The surface this nanobody covers is made mostly of helices and their neighbouring loops, with hydrophobic side chains lying among charged ones. It belongs to the target, an RNA-binding protein from a Candidatus Bathyarchaeota archaeon.

Target sequence: MRKTDRKSRGDLPTVRIGKRGITPSLIKEILKNLKKTGIVKVRILKTGFKDHTAEEIAMNIAEATDSNVTKMIGHTFTLRKAKR

Starting nanobody: QVQLQESGGGLVQAGGSLRLSCAASGRTGGILRMGWYRQAPGKERELVATINIVGETRYADSVRGRFTIARDNAKNTVYLQMNSLNPEDTAVYYCNAWPIAGPGILIESYWGQGTQVTVSS

Co-folded model of the target and the binder:
């Protein structure tokens, strides 16, 4: 299937990781967006790192949600639903 | 904290069927994703099928249409129905689970000890 998404990247749903870190509600919100649109942007707020790098957090969430990190810029990463 | 117990493996003729089960105990308030992986001698472990907490499934191309993954949330159990088995399906099958809840900073997954499936020609 061709991936010519009609929406601009600025319209992507964005989920934020704050001082509570990686929580069940955060993961459920990520899964909801992945189910709905296949893609979700995640922003790590300063308080959300908790001694981990943005890459560590992104890879951990991607593996747990069966998704792929397709973009990483600063404190923001994009997850795309796994194709298979 | 979470323990996985596989069952249902064994020896079966080509064309036959098996149903694998994996029961999770130790509980953490739910399991985000469960799945089956397999490893044949001399090969890397590969995904067979996975199912997440909202019921979405994914299958390896080699098993699509022949295998079905399902979960029973009340029993914290996942099943793999394996139909039309062929000798290339021979492997140790491992259950994997990602719990939702945890006090840790990063989410951890858990593996079962594996169950042997052998398909004779």
């Amino acid at each position: 299937m061709r991936k010519t998404d009609r929406k601009s990247r600025g319209d992507l749903p964005t989920v934020r990781i704050g001082k509570r870190g990686i929580t069940p509600s955060l993961i459920k919100e990520i899964l909801k967006n992945l189910k709905k649109t296949g893609i979700v942007k995640v922003r790590i707020l300063k308080t959300g790192f908790k001694d981990h790098t943005a890459e560590e957090i992104a890879m951990n969430i991607a593996e747990a949600t069966d998704s792929n990190v397709t973009k990483m810029i600063g404190h923001t990463f994009t997850l795309r639903k796994a194709k298979r | 904290q979470v323990q996985l117990q596989e069952s249902g493996g064994g020896l079966v003729q080509a064309g036959g069927s098996l149903r694998l089960s994996c029961a999770a105990s130790g509980r953490t308030g739910g399991i985000l994703r469960m799945g089956w992986y397999r490893q044949a001698p001399g090969k890397e472990r590969e995904l067979v099928a996975t199912i997440n907490i909202v019921g979405e499934t994914r299958y390896a191309d080699s098993v699509r249409g022949r295998f079905t993954i399902a979960r029973d949330n009340a029993k914290n159990t996942v099943y793999l129905q394996m139909n039309s088995l062929n000798p290339e399906d021979t492997a140790v099958y491992y259950c994997n689970a990602w719990p939702i809840a945890g006090p840790g900073i990063l989410i951890e997954s858990y593996w079962g000890q594996g169950t042997q499936v052998t398909v004779s020609s």

Residues are numbered sequentially along each chain, without an antibody numbering scheme. All structures and binding outcomes here are computed, and none has been measured. Each candidate makes one replacement in the template, meaning the best design so far.

## Candidate 1: Ile105 to Ser

Problem: Does changing Ile105 to Ser in CDR3 make a better binder than the starting template?

Solution: No, the two are predicted to be on par. Ile105 rests against the target's Lys50 and His52, while Ser only grazes Ile22 and His52. Binder Gly104 gains a backbone hydrogen bond to target His52, which may offset the lost packing. The template keeps Ile105.

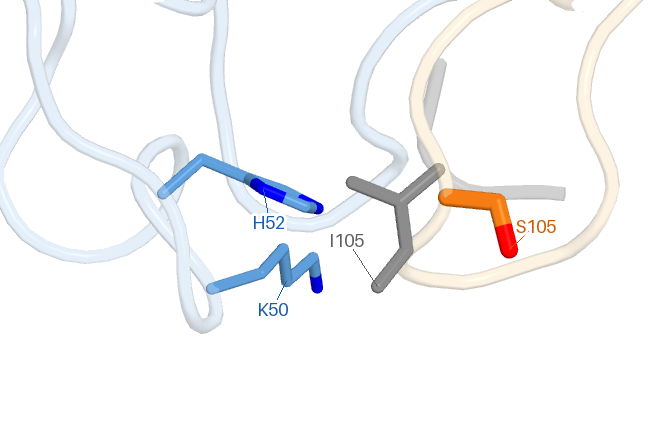
Ile105 to Ser near target Lys50 and His52, with the old side chain gray, the new one orange and target residues blue. Here and below, any dashes link polar atoms that lie close in one sampled model; the discussion ignores those that don't recur across predictions.

## Candidate 2: Ile107 to Pro

Problem: How does changing Ile107 to Pro in CDR3 affect binding?

Solution: Binding is predicted to tighten. Ile touches the target's Ile22, Ile27 and Ala64. Of these, Pro keeps only Ile22, along with the backbone hydrogen bond to target Asn60. Elsewhere, binder Arg33 gains a salt bridge to target Glu63, while binder Glu56 loses one to Lys81. Proline's ring may hold the loop in a favorable shape. This becomes the template.

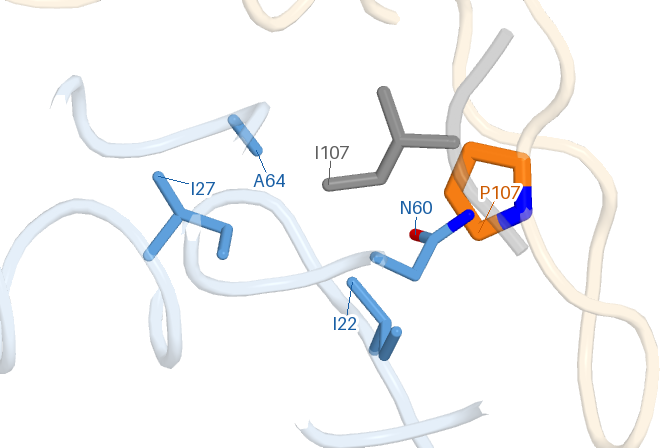
Ile107 to Pro, with target Ile22, Ile27, Asn60 and Ala64.

## Candidate 3: Leu106 to Tyr

Problem: Is the binder improved by changing Leu106 to Tyr in CDR3?

Solution: It appears not; predicted binding worsens. Leu nestles against the target's His52, Glu56, Ile57 and Asn60. Tyr gives up Glu56 and Asn60, reaches Gly21, Ile22 and Lys50, and hydrogen bonds to the Gly48 backbone. Binder Gly104 loses its bond to target His52, suggesting that the larger ring displaces the loop. Leu106 stays.

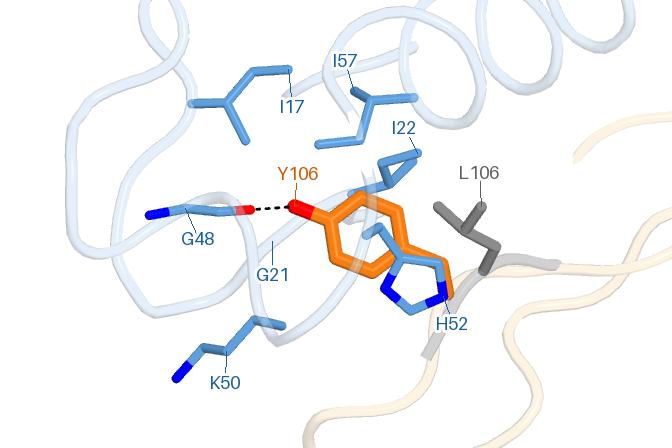
Leu106 to Tyr, with target residues including Ile22, Gly48, Lys50, His52 and Ile57.

## Candidate 4: Gly104 to Pro

Problem: Would changing Gly104 to Pro in CDR3 beat the template?

Solution: No, it is predicted to be a poorer binder. Pro touches target Lys50 but loses glycine's backbone hydrogen bond to target His52. Proline has no amide hydrogen and restricts the backbone, and either could explain the loss. Gly104 stays.

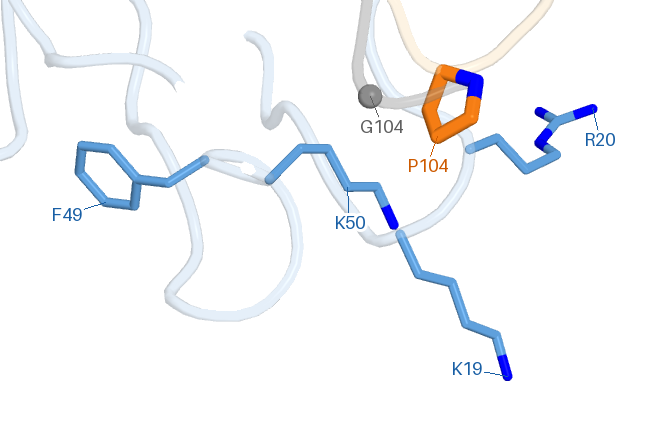
Gly104 to Pro, with target Lys19, Arg20, Phe49 and Lys50.

## Candidate 5: Glu56 to Pro

Problem: How does the binder compare after changing its Glu56 to Pro in CDR2?

Solution: It is predicted to bind far more weakly. Glu only brushes the target's Leu31 and Lys35, yet with Pro the complex cannot be placed reliably. Such light contacts hardly explain this; proline may distort the CDR2 backbone. The template keeps Glu56.

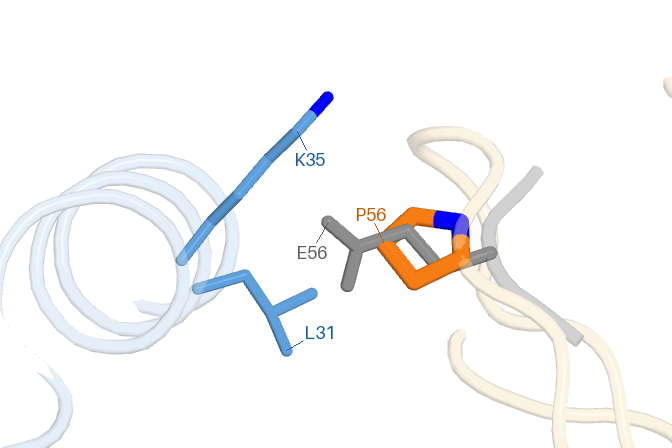
Binder Glu56 to Pro, with target Leu31 and Lys35.

## Candidate 6: Leu32 to Val

Problem: Does changing Leu32 to Val in CDR1 improve the binder?

Solution: It appears not; predicted binding hardly changes. Both side chains lean on target Ile27, so the shorter one seems sufficient, even though binder Ile53 and Val54 lose touch with target Pro24 and Lys28. Leu32 stays.

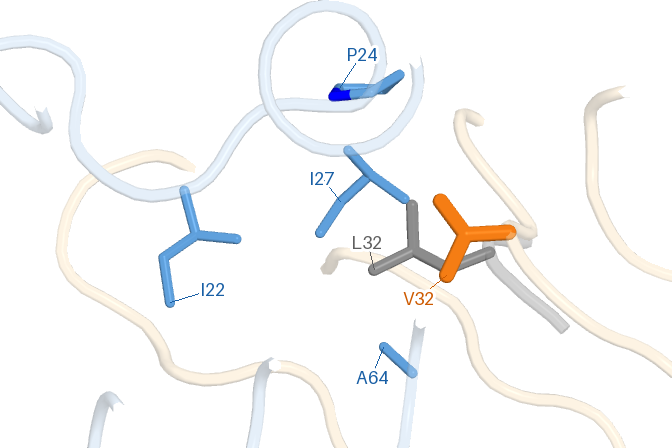
Leu32 to Val, with target Ile22, Pro24, Ile27 and Ala64.

## Candidate 7: Leu106 to Gln

Problem: Is the CDR3 replacement Leu106 to Gln better than the template?

Solution: No, it is predicted to be far poorer. Leu's fit against target His52, Glu56, Ile57 and Asn60 gives way to a complex with no dependable arrangement. Gln is similar in size but polar, and probably costly to bury here. Together with Tyr, it suggests that both hydrophobicity and shape matter. Leu106 stays.

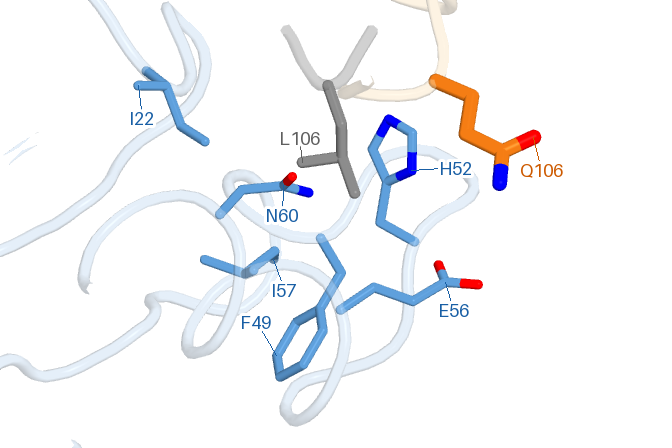
Leu106 to Gln, with target Ile22, Phe49, His52, Glu56, Ile57 and Asn60.

## Candidate 8: Arg33 to Lys

Problem: What does changing Arg33 to Lys in CDR1 do to binding?

Solution: Predicted binding becomes much tighter. Both residues form salt bridges with the target's Glu63 and Asp66, but Lys adds a hydrogen bond to the Glu63 backbone. Binder Asp61, in the framework, also gains a salt bridge to target Arg84. Lysine's compact charged tip may fit this acidic site better than arginine's broad one. This becomes the template.

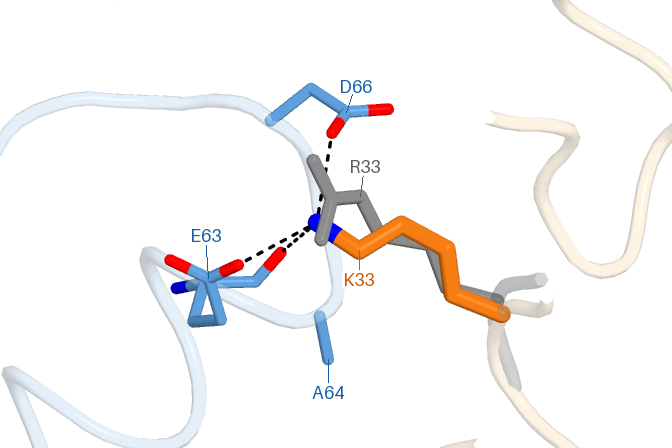
Arg33 to Lys, with target Glu63, Ala64 and Asp66.

## Candidate 9: Pro107 to Ile

Problem: With Lys33 in place, does returning Pro107 to Ile help?

Solution: It appears not; modelled binding worsens. Both residues touch target Ile22 and Asn60 and make the backbone hydrogen bond to Asn60. The contacts do not explain the difference, though a benefit from proline's rigidity would. Pro107 stays.

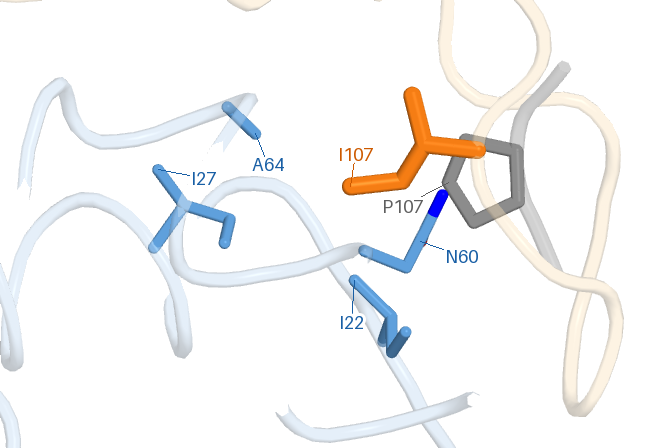
Pro107 to Ile, with target Ile22, Ile27, Asn60 and Ala64.

## Candidate 10: Pro107 to Thr

Problem: Does changing Pro107 to Thr give a better binder?

Solution: No, a poorer one is predicted. Thr keeps the backbone hydrogen bond to target Asn60 and adds another bond to it, but loses the packing against Ile22 and Asn60. The extra bond apparently cannot make up for the ring. Pro107 stays.

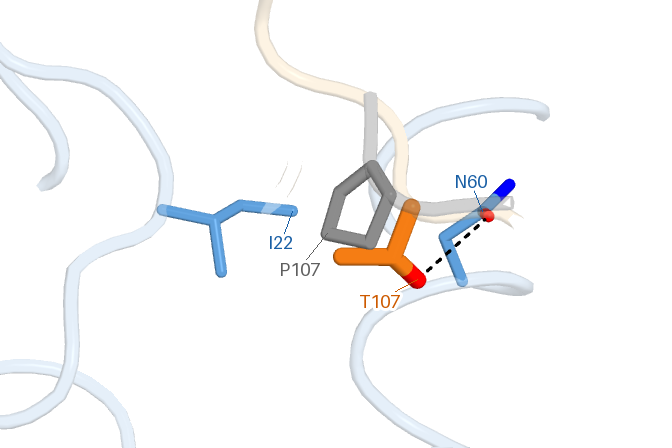
Pro107 to Thr, with target Ile22 and Asn60.

## Candidate 11: Trp98 to Leu

Problem: How does the CDR3 replacement Trp98 to Leu compare with the template?

Solution: It is predicted to bind more tightly. Trp lies against target Glu63, whereas Leu settles against Ala64. A smaller aliphatic side chain may suit alanine's methyl group better than a bulky ring suits the charged glutamate. This becomes the template.

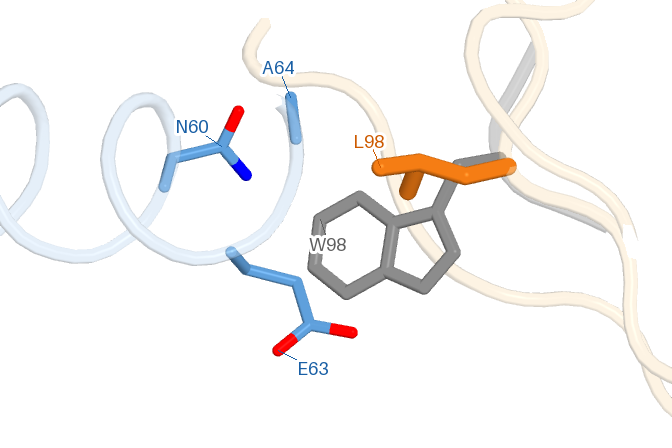
Trp98 to Leu, with target Asn60, Glu63 and Ala64.

## Candidate 12: Gly104 to Asp

Problem: Is the binder improved by changing Gly104 to Asp?

Solution: It appears not; predicted binding is about the same. Asp keeps the backbone hydrogen bond to target His52 and adds a salt bridge to Lys50, while binder Pro103 gains contacts with target Arg20 and Lys50. Charge pairs near water often yield little. Comparison with Pro104 suggests that the backbone bond matters more. Gly104 stays.

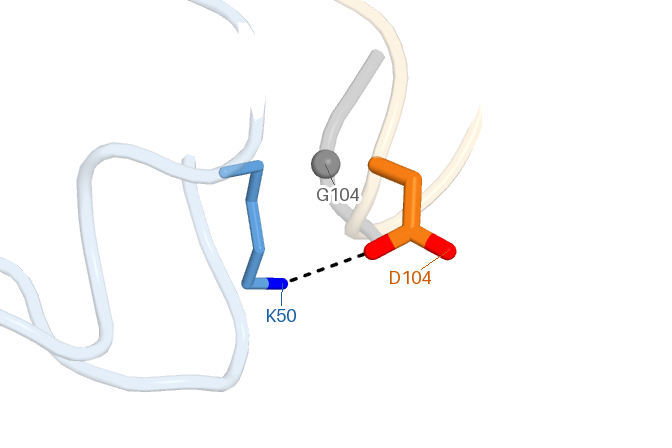
Gly104 to Asp, with target Lys50.

## Candidate 13: Thr50 to Val

Problem: Would changing the binder's Thr50 to Val in CDR2 beat the template?

Solution: No, it is predicted to be a poorer binder. Either residue only skims target Asp66, but with Val, Asp66 loses its salt bridge from binder Lys33 and its hydrogen bond from binder Asn52. New packing on target Leu31 and Glu63 does not compensate. Val swaps threonine's hydroxyl for a methyl, which may unsettle this polar cluster. Thr50 stays.

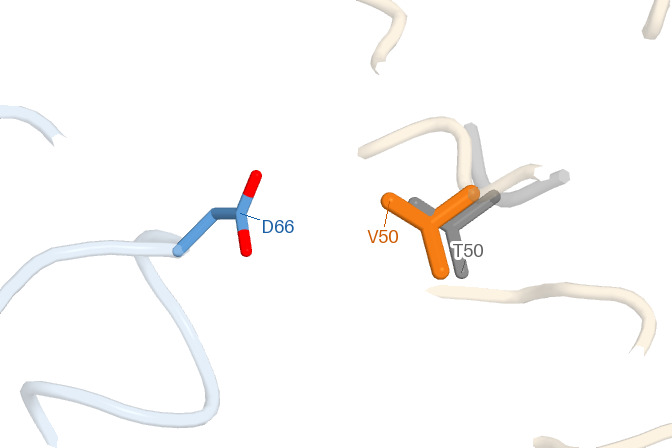
Binder Thr50 to Val, with target Asp66.

## Candidate 14: Pro103 to Asp

Problem: How does changing Pro103 to Asp in CDR3 affect binding?

Solution: It is expected to bind much as the template does. Both residues sit at the fringe of the target's Lys19 and Arg20. Asp forms no salt bridge, so its complementary charge seems to go unused. Pro103 stays.

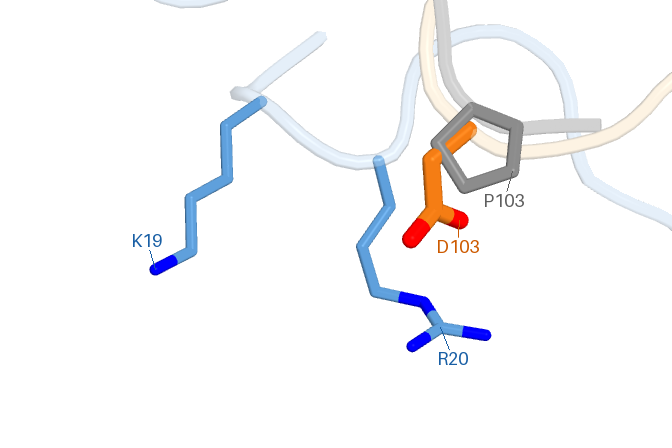
Pro103 to Asp, with target Lys19 and Arg20.

## Candidate 15: Val54 to Thr

Problem: Does changing Val54 to Thr in CDR2 improve the binder?

Solution: It appears not; predicted binding holds level. Thr has nearly valine's shape and keeps its contacts with target Lys28 and Leu31. Elsewhere, binder Glu56 regains its salt bridge to target Lys81, while binder Ile100 leaves Ile22. A hydroxyl seems tolerable here, but Val54 stays.

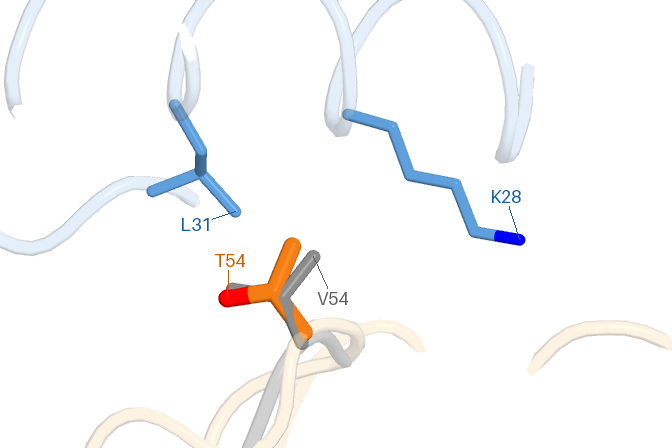
Val54 to Thr, with target Lys28 and Leu31.

## Candidate 16: Pro107 to Asp

Problem: Is the replacement Pro107 to Asp better than the template?

Solution: No, it is predicted to be poorer. Pro's contacts with target Ile22 and Asn60 vanish, and Asp finds no lasting partner. Binder Gly104 also loses its bond to target His52. Removing the ring and placing a charge beside hydrophobic Ile22 probably loosens the loop's hold. Pro107 stays.

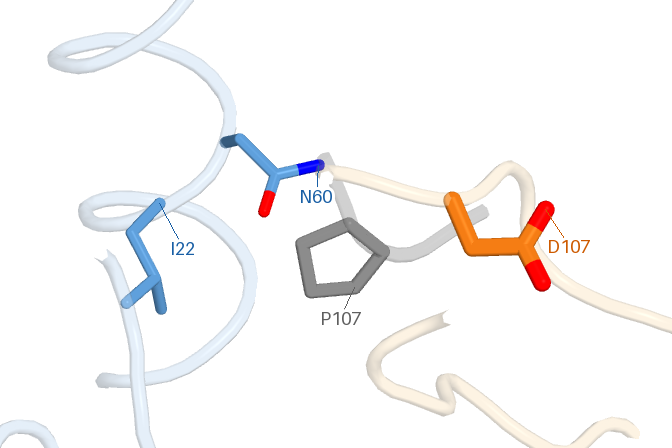
Pro107 to Asp, with target Ile22 and Asn60.

## Candidate 17: Thr50 to Glu

Problem: What does changing the binder's Thr50 to Glu do to binding?

Solution: Predicted binding weakens. Where Thr just grazes target Asp66, Glu brings a second negative charge close, which probably repels it. As with Val50, binder Asn52 loses its hydrogen bond to Asp66, so both replacements seem to disturb the same cluster. Thr50 stays.

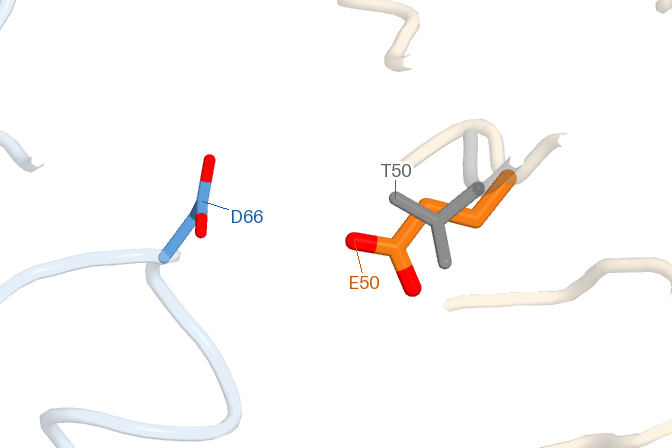
Binder Thr50 to Glu, with target Asp66.

## The resulting design

The best design is candidate 11, which carries Ile107 to Pro, Arg33 to Lys and Trp98 to Leu. Its interface is modelled with confidence, and it is predicted to bind far better than the starting nanobody.

Final sequence: QVQLQESGGGLVQAGGSLRLSCAASGRTGGILKMGWYRQAPGKERELVATINIVGETRYADSVRGRFTIARDNAKNTVYLQMNSLNPEDTAVYYCNALPIAGPGILPESYWGQGTQVTVSS

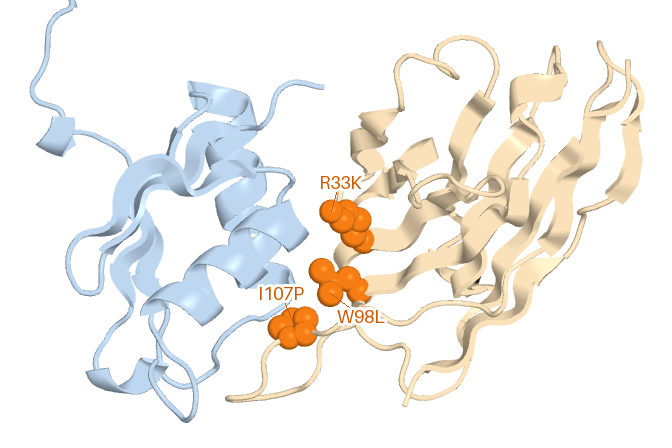
The whole final complex, with the target pale blue, the binder pale orange and the side chains that differ from the start as orange spheres.

## What this target wants

At the target's acidic Glu63 and Asp66, the predictions favor Lys over Arg at binder position 33. Binder Asn52 and Arg58 also engage Asp66, and the nearby binder position 50 does better with small, polar Thr than with Val or Glu.

In CDR3, they favor compact nonpolar side chains: Leu106 against target His52, Glu56, Ile57 and Asn60, Pro107 against Ile22 and Asn60, and Leu98 against Ala64. Position 104 should preserve its backbone hydrogen bond to target His52, as Gly and Asp do. Binder positions 32, 54, 103 and 105 each tolerate the one alternative tried.

The predictions argue most strongly against Gln at binder position 106 and Pro at 56. They also disfavor Tyr at 106, Pro at 104, and Ile, Thr or Asp at 107. An added hydrogen bond or salt bridge does not reliably improve predicted binding, least of all when it disturbs an existing fit.